# Substitutions in an antibody Fv against a DoxX family protein

The target was a DoxX family protein from Mycobacteriaceae.

Target sequence: MADRDSDKDSKVLKLSGLLLAATGLSHLAAPTFWEPLVSGVFPDNTRNHVYVNGGIETALGVGLAARRTRKFAVVGLLAYTAYLVATAVRSRST

Starting Fv, with VH and VL each numbered sequentially: VH: QVQLVQSGAEVKKPGASVKVSCKASGYTSIFDNIHWVRQAPGQGLEWMGYINPYYGIIKYNEKFRGKATMTSDTSASTAYMELSSLRSDDTAVYYCARAYYGPEFSIYWGQGTTVTVSS VL: DIVMTQSPSTLSASVGDRVTITCKASQDVDGTHAWYQQKPGKAPKLLISDLSGRQSGVPSRFSGSGSGTEFTLTISSLQPDDFATYFCQQLYDSKWTFGQGTKLEIK

Predicted starting complex, target first:
Amino acid sequence: MADRDSDKDSKVLKLSGLLLAATGLSHLAAPTFWEPLVSGVFPDNTRNHVYVNGGIETALGVGLAARRTRKFAVVGLLAYTAYLVATAVRSRST
Amino acid sequence: QVQLVQSGAEVKKPGASVKVSCKASGYTSIFDNIHWVRQAPGQGLEWMGYINPYYGIIKYNEKFRGKATMTSDTSASTAYMELSSLRSDDTAVYYCARAYYGPEFSIYWGQGTTVTVSS
Amino acid sequence: DIVMTQSPSTLSASVGDRVTITCKASQDVDGTHAWYQQKPGKAPKLLISDLSGRQSGVPSRFSGSGSGTEFTLTISSLQPDDFATYFCQQLYDSKWTFGQGTKLEIK
Repeated sequence: MADRDSDKDSKVLKLSGLLLAATGLSHLAAPTFWEPLVSGVFPDNTRNHVYVNGGIETALGVGLAARRTRKFAVVGLLAYTAYLVATAVRSRST
Repeated sequence: QVQLVQSGAEVKKPGASVKVSCKASGYTSIFDNIHWVRQAPGQGLEWMGYINPYYGIIKYNEKFRGKATMTSDTSASTAYMELSSLRSDDTAVYYCARAYYGPEFSIYWGQGTTVTVSS
Repeated sequence: DIVMTQSPSTLSASVGDRVTITCKASQDVDGTHAWYQQKPGKAPKLLISDLSGRQSGVPSRFSGSGSGTEFTLTISSLQPDDFATYFCQQLYDSKWTFGQGTKLEIK
């Protein structure tokens, strides 16, 4: 019974990782689409931040999709989210 | 079909303020920015900045920081731009424009609002 | 800021002529440029962009080319409706910059 719940959680995390990786790749393919959203966190040099965030999200998504790297990807995702939130708060304060 | 309808022409004296409105109708997206662009008589187009009314993101061209103030009222589907401390060289047509990231990228323009500053 | 330098500033041509307008960016705009037509008293009309190519309803005689820092708008066979002012634009970082414009006049 625990094995079946663990298998469901693993499939959910794999799909979530693949979706995150797809989102990251879309930053590279269509950066102008993402610029309005990204500018709220990074109002200067926004295009390069779209590319960098896309690369980070792709790597984290791939890492999350693979069981072998999943634990590291989860930690990385939490750190990345905290960084984005902190940066967004600083940007709105200036 | 998206339409941007702007407020009417304004005549102002130096030192006054003016607030131009831009009402969006038809399909709208939460990712779309409303840009403001001015065109002085016989001159080219000059970008002033944008506002995303749903996320509250505003980016000014630094030339207009302090001169222009962009706001919005999402319940009225309307963006605003206020110009303060008007000078005669602020005389221009002021456009709002919306970048649309649909199946075909498009930019929709309002009809323009003429602001004339004269003593 | 990215400067867009457009040439020529005025172009005289006849119906049926092939014309080319050039725009030069001060730095690479990463494939994010557009061309506009503007007639007196009207808002600019988007003709061509890197994002979606030639807009629906724009005649096929309008074409755009270029890469890096140099871009061209070509009208292969001028029609009477094409006499207008044309602007190039860059959209990099969502910070728009326009060329100074090219007035296309009847010769």

All structures and binding outcomes here were predicted by a model, and none was measured in an experiment.

## 1. VL Y92V

As a result of VL Y92V, predicted affinity fell below that of the starting design, which was retained. The CDR-L3 tyrosine had rested against target R47, whereas the mutant could not be placed reliably on the target. Valine probably offered too little surface to support the long arginine side chain.

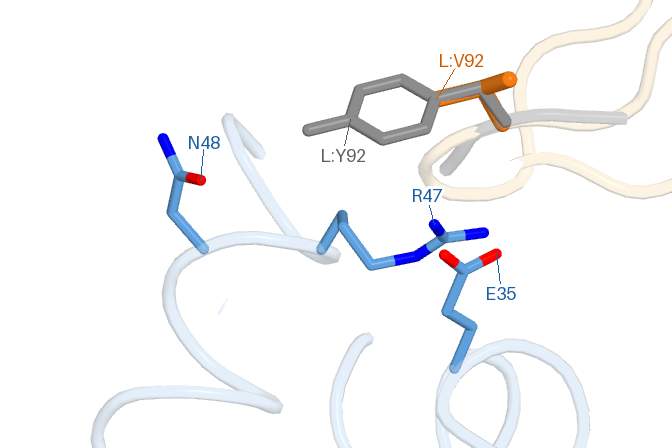
VL Y92V near target E35, R47 and N48, with the old side chain gray, the new one orange and target residues blue. Dashes in these pictures mark polar contacts in a single prediction; the discussion ignores those that don't recur across predictions.

## 2. VH F31P

In our computational screen, VH F31P was predicted to weaken binding, and it was dropped. The CDR-H1 phenylalanine had lain against target L37, and with proline the model found no convincing complex. Either losing that hydrophobic contact or constraining the loop backbone could have been responsible.

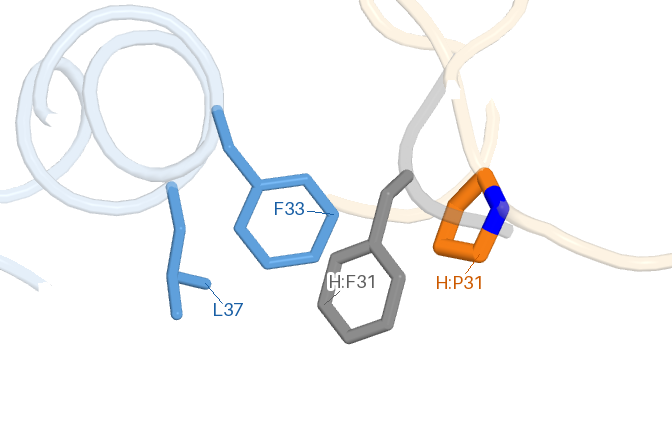
VH F31P laid onto the earlier design's pose, with target F33 and L37.

## 3. VH G102F

With VH G102F, the Fv was expected to bind more strongly. The CDR-H3 glycine had made no consistent contact, while the phenylalanine met target F33, probably burying nonpolar surface between the two rings. This mutant became the best design so far.

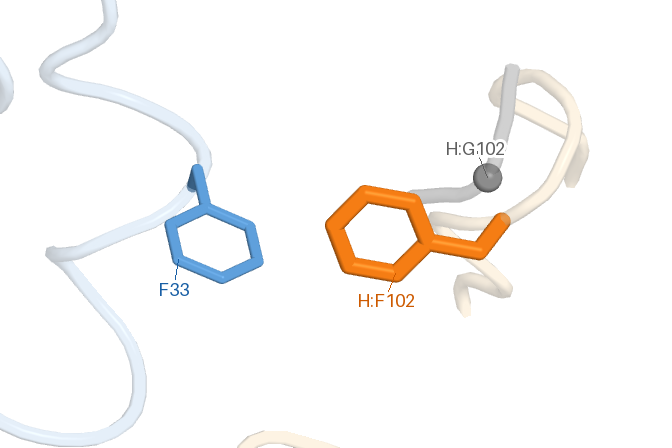
VH G102F beside target F33.

## 4. VH N52L

VH N52L brought a further gain in predicted affinity. The CDR-H2 asparagine had no lasting hold on the target, but leucine settled against target P36 and L37. A hydrophobic side chain seemed the better match for this nonpolar stretch of helix, and it was carried forward with VH G102F.

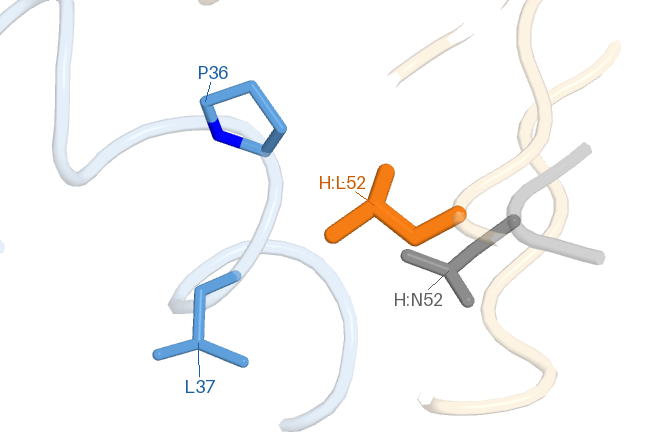
VH N52L with target P36 and L37.

## 5. VH N33T

The screen predicted about the same binding for VH N33T as for the best design so far, so it was not kept. Threonine preserved this CDR-H1 position's contact with target P36, suggesting that another small polar residue could serve. VH Y101 stopped packing against target T32, at no evident cost.

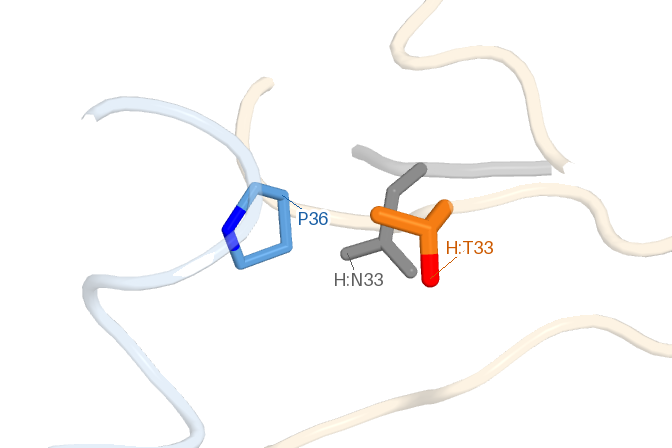
VH N33T next to target P36.

## 6. VL D93T

Carrying VL D93T, the Fv was expected to bind far less strongly, and the aspartate stayed. That CDR-L3 residue had hydrogen-bonded to the backbone of target T46 and R47, packed against target N45 and T46, and used its own backbone to bond to target E35. Threonine only grazed target E35 and R47.

VL D30 also lost its salt bridge to target R47 and its hydrogen bond to target Y51, and VH Y101 lost a bond to the backbone of target T32. A β-branched side chain apparently fitted this polar network poorly.

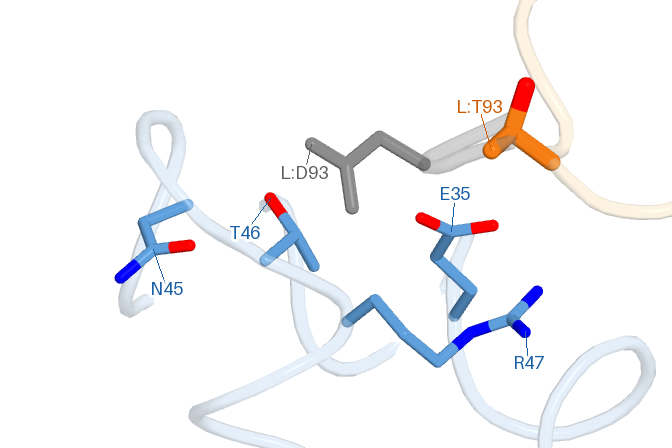
VL D93T among target E35, N45, T46 and R47.

## 7. VH N33M

As a result of VH N33M, modelled affinity declined, and the mutant was set aside. Methionine still touched target P36, and VH F31 gained contacts with target W34, P36 and L37. However, VH Y50 came away from target P36, and VH L52 and VH I57 from target L37. The longer side chain may have crowded CDR-H2 in a way that asparagine and threonine did not.

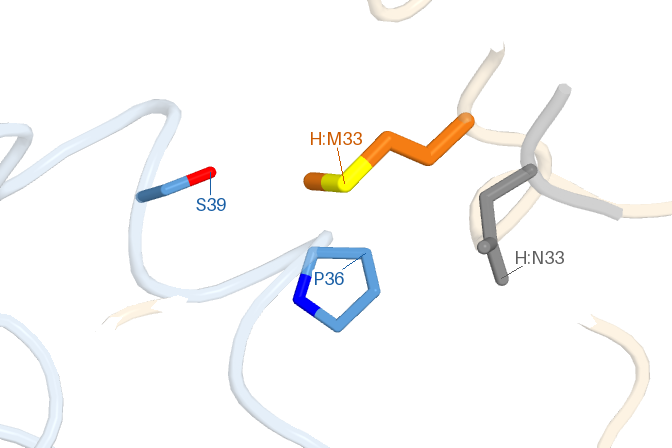
VH N33M with target P36 and S39.

## 8. VH Y55R/VL D93T/VL S94D

VH Y55R/VL D93T/VL S94D was predicted to weaken binding greatly and was discarded. VH Y55 had packed against target L37, VL D93 had bonded to the target backbone, and VL S94 had bonded to target E35 while touching target P36. No dependable arrangement emerged for the mutant. VL D93T had already been very damaging alone, so any added cost of arginine at a nonpolar contact, or aspartate near target E35, could not be separated out.

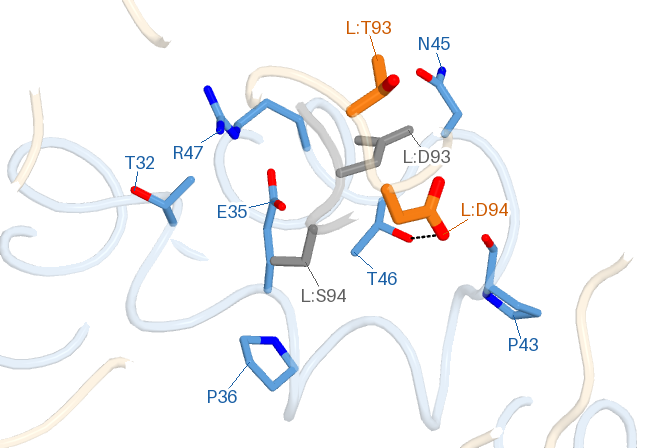
VL D93T/S94D with target T32, E35, P36, P43, N45, T46 and R47.

## 9. VL D93K

With VL D93K, the Fv was expected to bind much more weakly, leaving the best design so far unchanged. The aspartate had sat near the like charge of target E35, so lysine might have looked attractive, yet the model could not settle on a binding mode. Lysine was probably too long, and its side chain could not accept hydrogen bonds from the backbone of target T46 and R47.

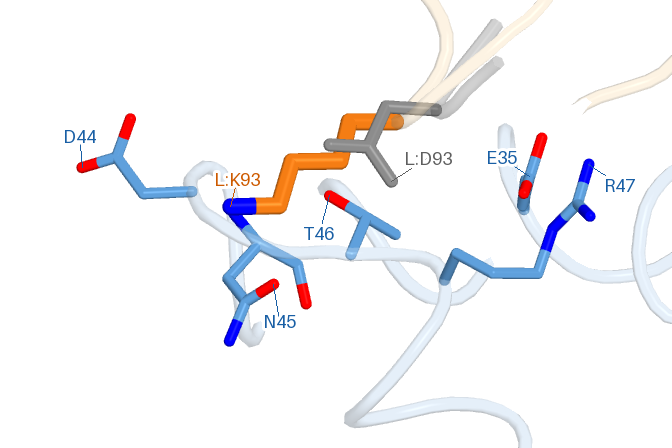
VL D93K laid onto the earlier design's pose, with target E35, D44, N45, T46 and R47.

## 10. VH Y50L

VH Y50L cost predicted affinity and was not adopted. The CDR-H2 tyrosine had both covered target P36 and hydrogen-bonded to target S39, while leucine made no stable contact, presumably lacking the reach and the hydroxyl. VL Y92 gained a backbone bond to target R47, but VL D30 and VL T32 lost their polar links to that arginine, and VL D93 lost its backbone bond to target E35.

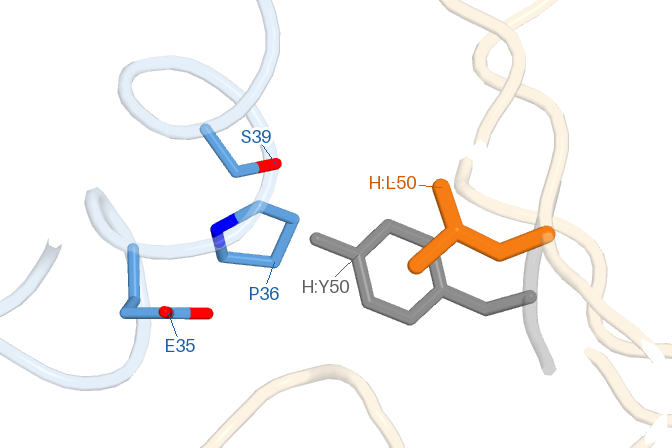
VH Y50L near target E35, P36 and S39.

## 11. VH Y100T/VL L91F/VL S94A

In our screen, VH Y100T/VL L91F/VL S94A was predicted to strengthen binding. VL L91 had only brushed target E35, whereas phenylalanine packed against target T32. VL A94 gave up serine's side-chain hydrogen bond to target E35 but kept the backbone one, and lay against target E35 and P36. Neither residue at VH 100 engaged the target steadily, and VH Y101 lost its contacts with target T32.

Better nonpolar packing by CDR-L3 was a plausible explanation, although no substitution was tested alone. All three were carried forward in the best design so far.

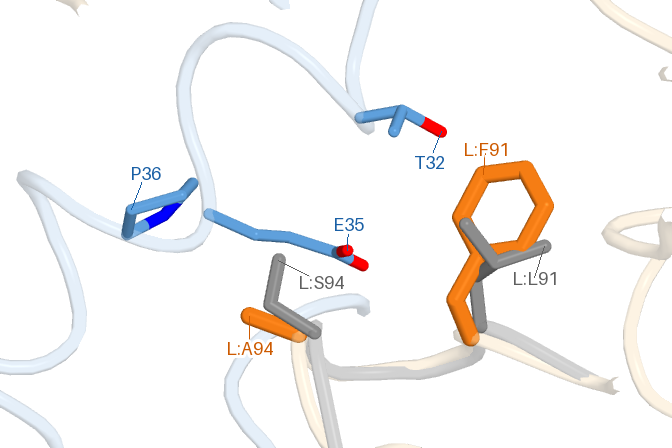
VL L91F/S94A with target T32, E35 and P36.

## 12. VH F31Y/VH N33T/VL K95P

Given VH F31Y/VH N33T/VL K95P, the Fv was expected to bind far less strongly, and none was kept. VH Y31 retained the contact with target F33 but not L37, VH T33 still met target P36, and VL 95 made no consistent contact either way. VL F91 gained a backbone bond to target R47, while VL D30 lost its salt bridge and VL D93 its backbone bond to target E35. Since VH N33T had been neutral in an earlier background, suspicion fell on the added hydroxyl or on proline reshaping CDR-L3.

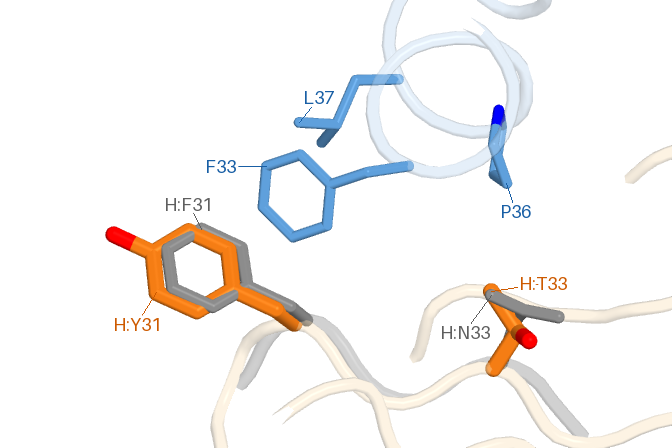
VH F31Y/N33T with target F33, P36 and L37.

## 13. VH F102N/VL T32G/VL Y92W

As a result of VH F102N/VL T32G/VL Y92W, predicted affinity dropped sharply, and the mutant was discarded. VH N102 lost the packing against target F33, and VL G32 the hydrogen bond to target R47. VL W92 still lay against that arginine and added a backbone bond to it. Elsewhere, VL D30 lost its bonds to target R47 and Y51, and VH N33 left target P36. Losses on both chains probably added up, though their shares were unknown.

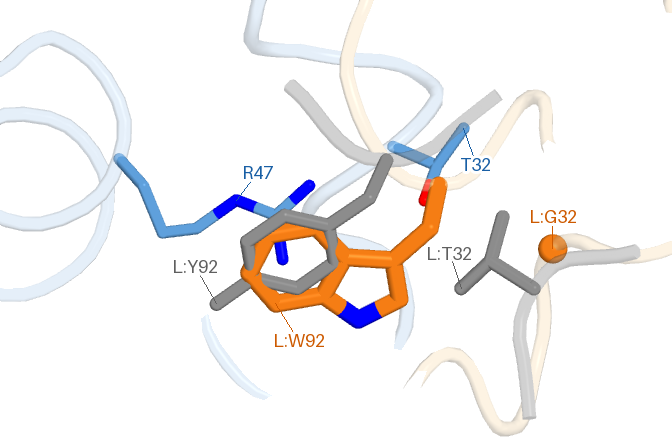
VL T32G/Y92W with target T32 and R47, the old binder laid onto the new pose.

## 14. VH Y101V

The screen predicted weaker binding for VH Y101V, so the tyrosine stayed. Valine still touched target F33, but neighbouring VH F102 no longer did. A ring at VH 101 may have helped hold CDR-H3 so that both residues could reach it.

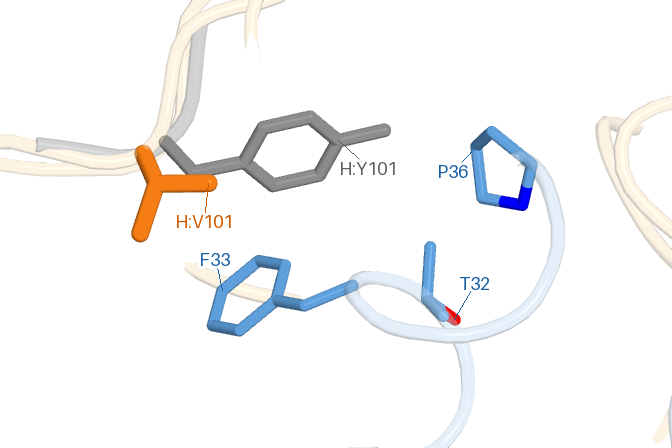
VH Y101V near target T32, F33 and P36.

## 15. VL D93N

With VL D93N, the Fv was expected to bind about as strongly, and the substitution was not taken up. Asparagine kept the hydrogen bonds to the backbone of target T46 and R47, and its own backbone still bonded to target E35. VH Y50 switched its hydrogen bond from target S39 to the backbone of target P36, and VH K59 bonded to that serine instead. Set beside threonine and lysine, this suggested that shape and hydrogen bonding mattered more than negative charge at VL 93.

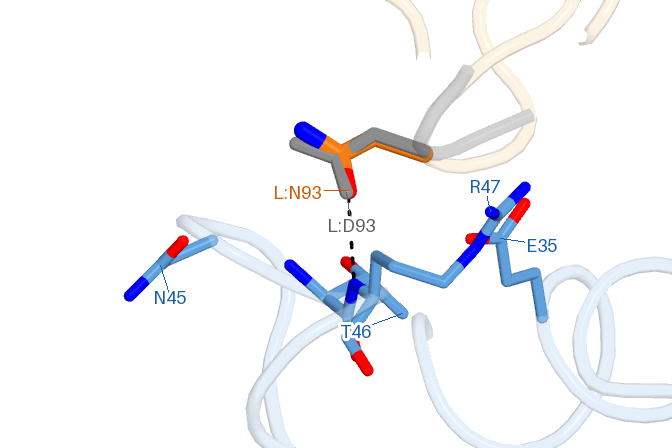
VL D93N among target E35, N45, T46 and R47.

## 16. VL L51V

Predicted affinity was neither clearly gained nor lost with VL L51V, and the leucine remained. The shorter valine in CDR-L2 no longer reached target T32, and VL T32 lost its hydrogen bond to target R47. The contacts did not explain why these losses were tolerated.

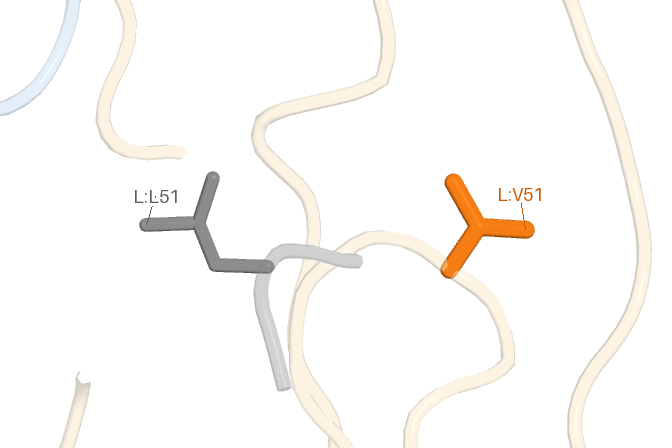
VL L51V, the old binder laid onto the new pose, with no target residue near enough to draw.

## 17. VH Y101F

In our screen, VH Y101F was predicted to leave binding essentially unchanged, and it was not kept. Phenylalanine maintained the contact with target F33 and also touched target T32. Together with the valine mutant, this implied that the ring was useful and the hydroxyl dispensable.

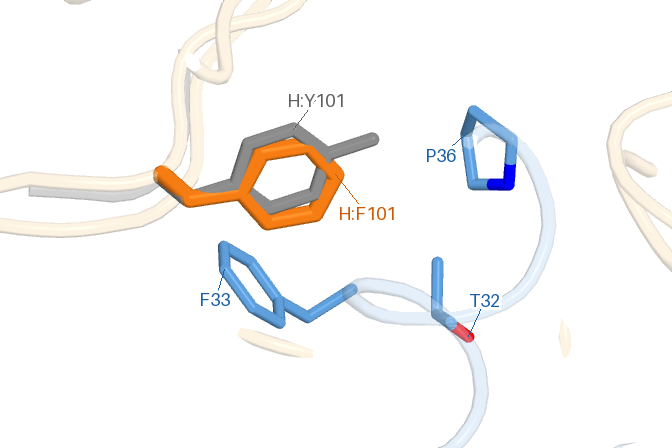
VH Y101F with target T32, F33 and P36.

## The final design and what the target wants

The best design overall combined VH N52L/Y100T/G102F with VL L91F/S94A. It was predicted to bind far better than the start, through a confidently modelled interface.

Final sequence: VH: QVQLVQSGAEVKKPGASVKVSCKASGYTSIFDNIHWVRQAPGQGLEWMGYILPYYGIIKYNEKFRGKATMTSDTSASTAYMELSSLRSDDTAVYYCARATYFPEFSIYWGQGTTVTVSS VL: DIVMTQSPSTLSASVGDRVTITCKASQDVDGTHAWYQQKPGKAPKLLISDLSGRQSGVPSRFSGSGSGTEFTLTISSLQPDDFATYFCQQFYDAKWTFGQGTKLEIK

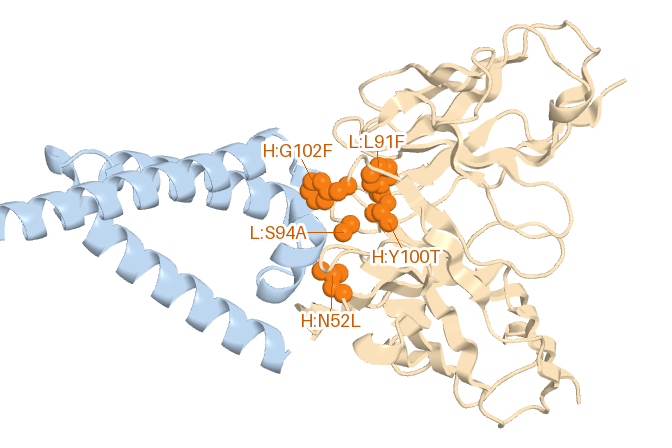
The whole final complex, with the target pale blue, the Fv pale orange and side chains that differ from the start as orange spheres.

The predictions favored hydrophobic cover for target F33, P36 and L37: aromatic rings at VH 31, 101 and 102, leucine at VH 52, and a tyrosine at VH 50 that could also bond to target S39. VH Y55 and VH I57 completed this surface, and a small residue suited VH 33. VL F91 and VL A94 were favored as part of a set with VH T100.

Around target E35, T46 and R47, the predictions favored precise polar contacts. Aspartate or asparagine at VL 93 engaged the target backbone, while VL Y92 and VL D30 held target R47. The VL D30 salt bridge disappeared in several poorer mutants, although it was never tested directly. The substitutions to avoid, on this computed evidence, were threonine or lysine at VL 93, methionine at VH 33, and the replacement of interface rings by smaller aliphatic residues or proline.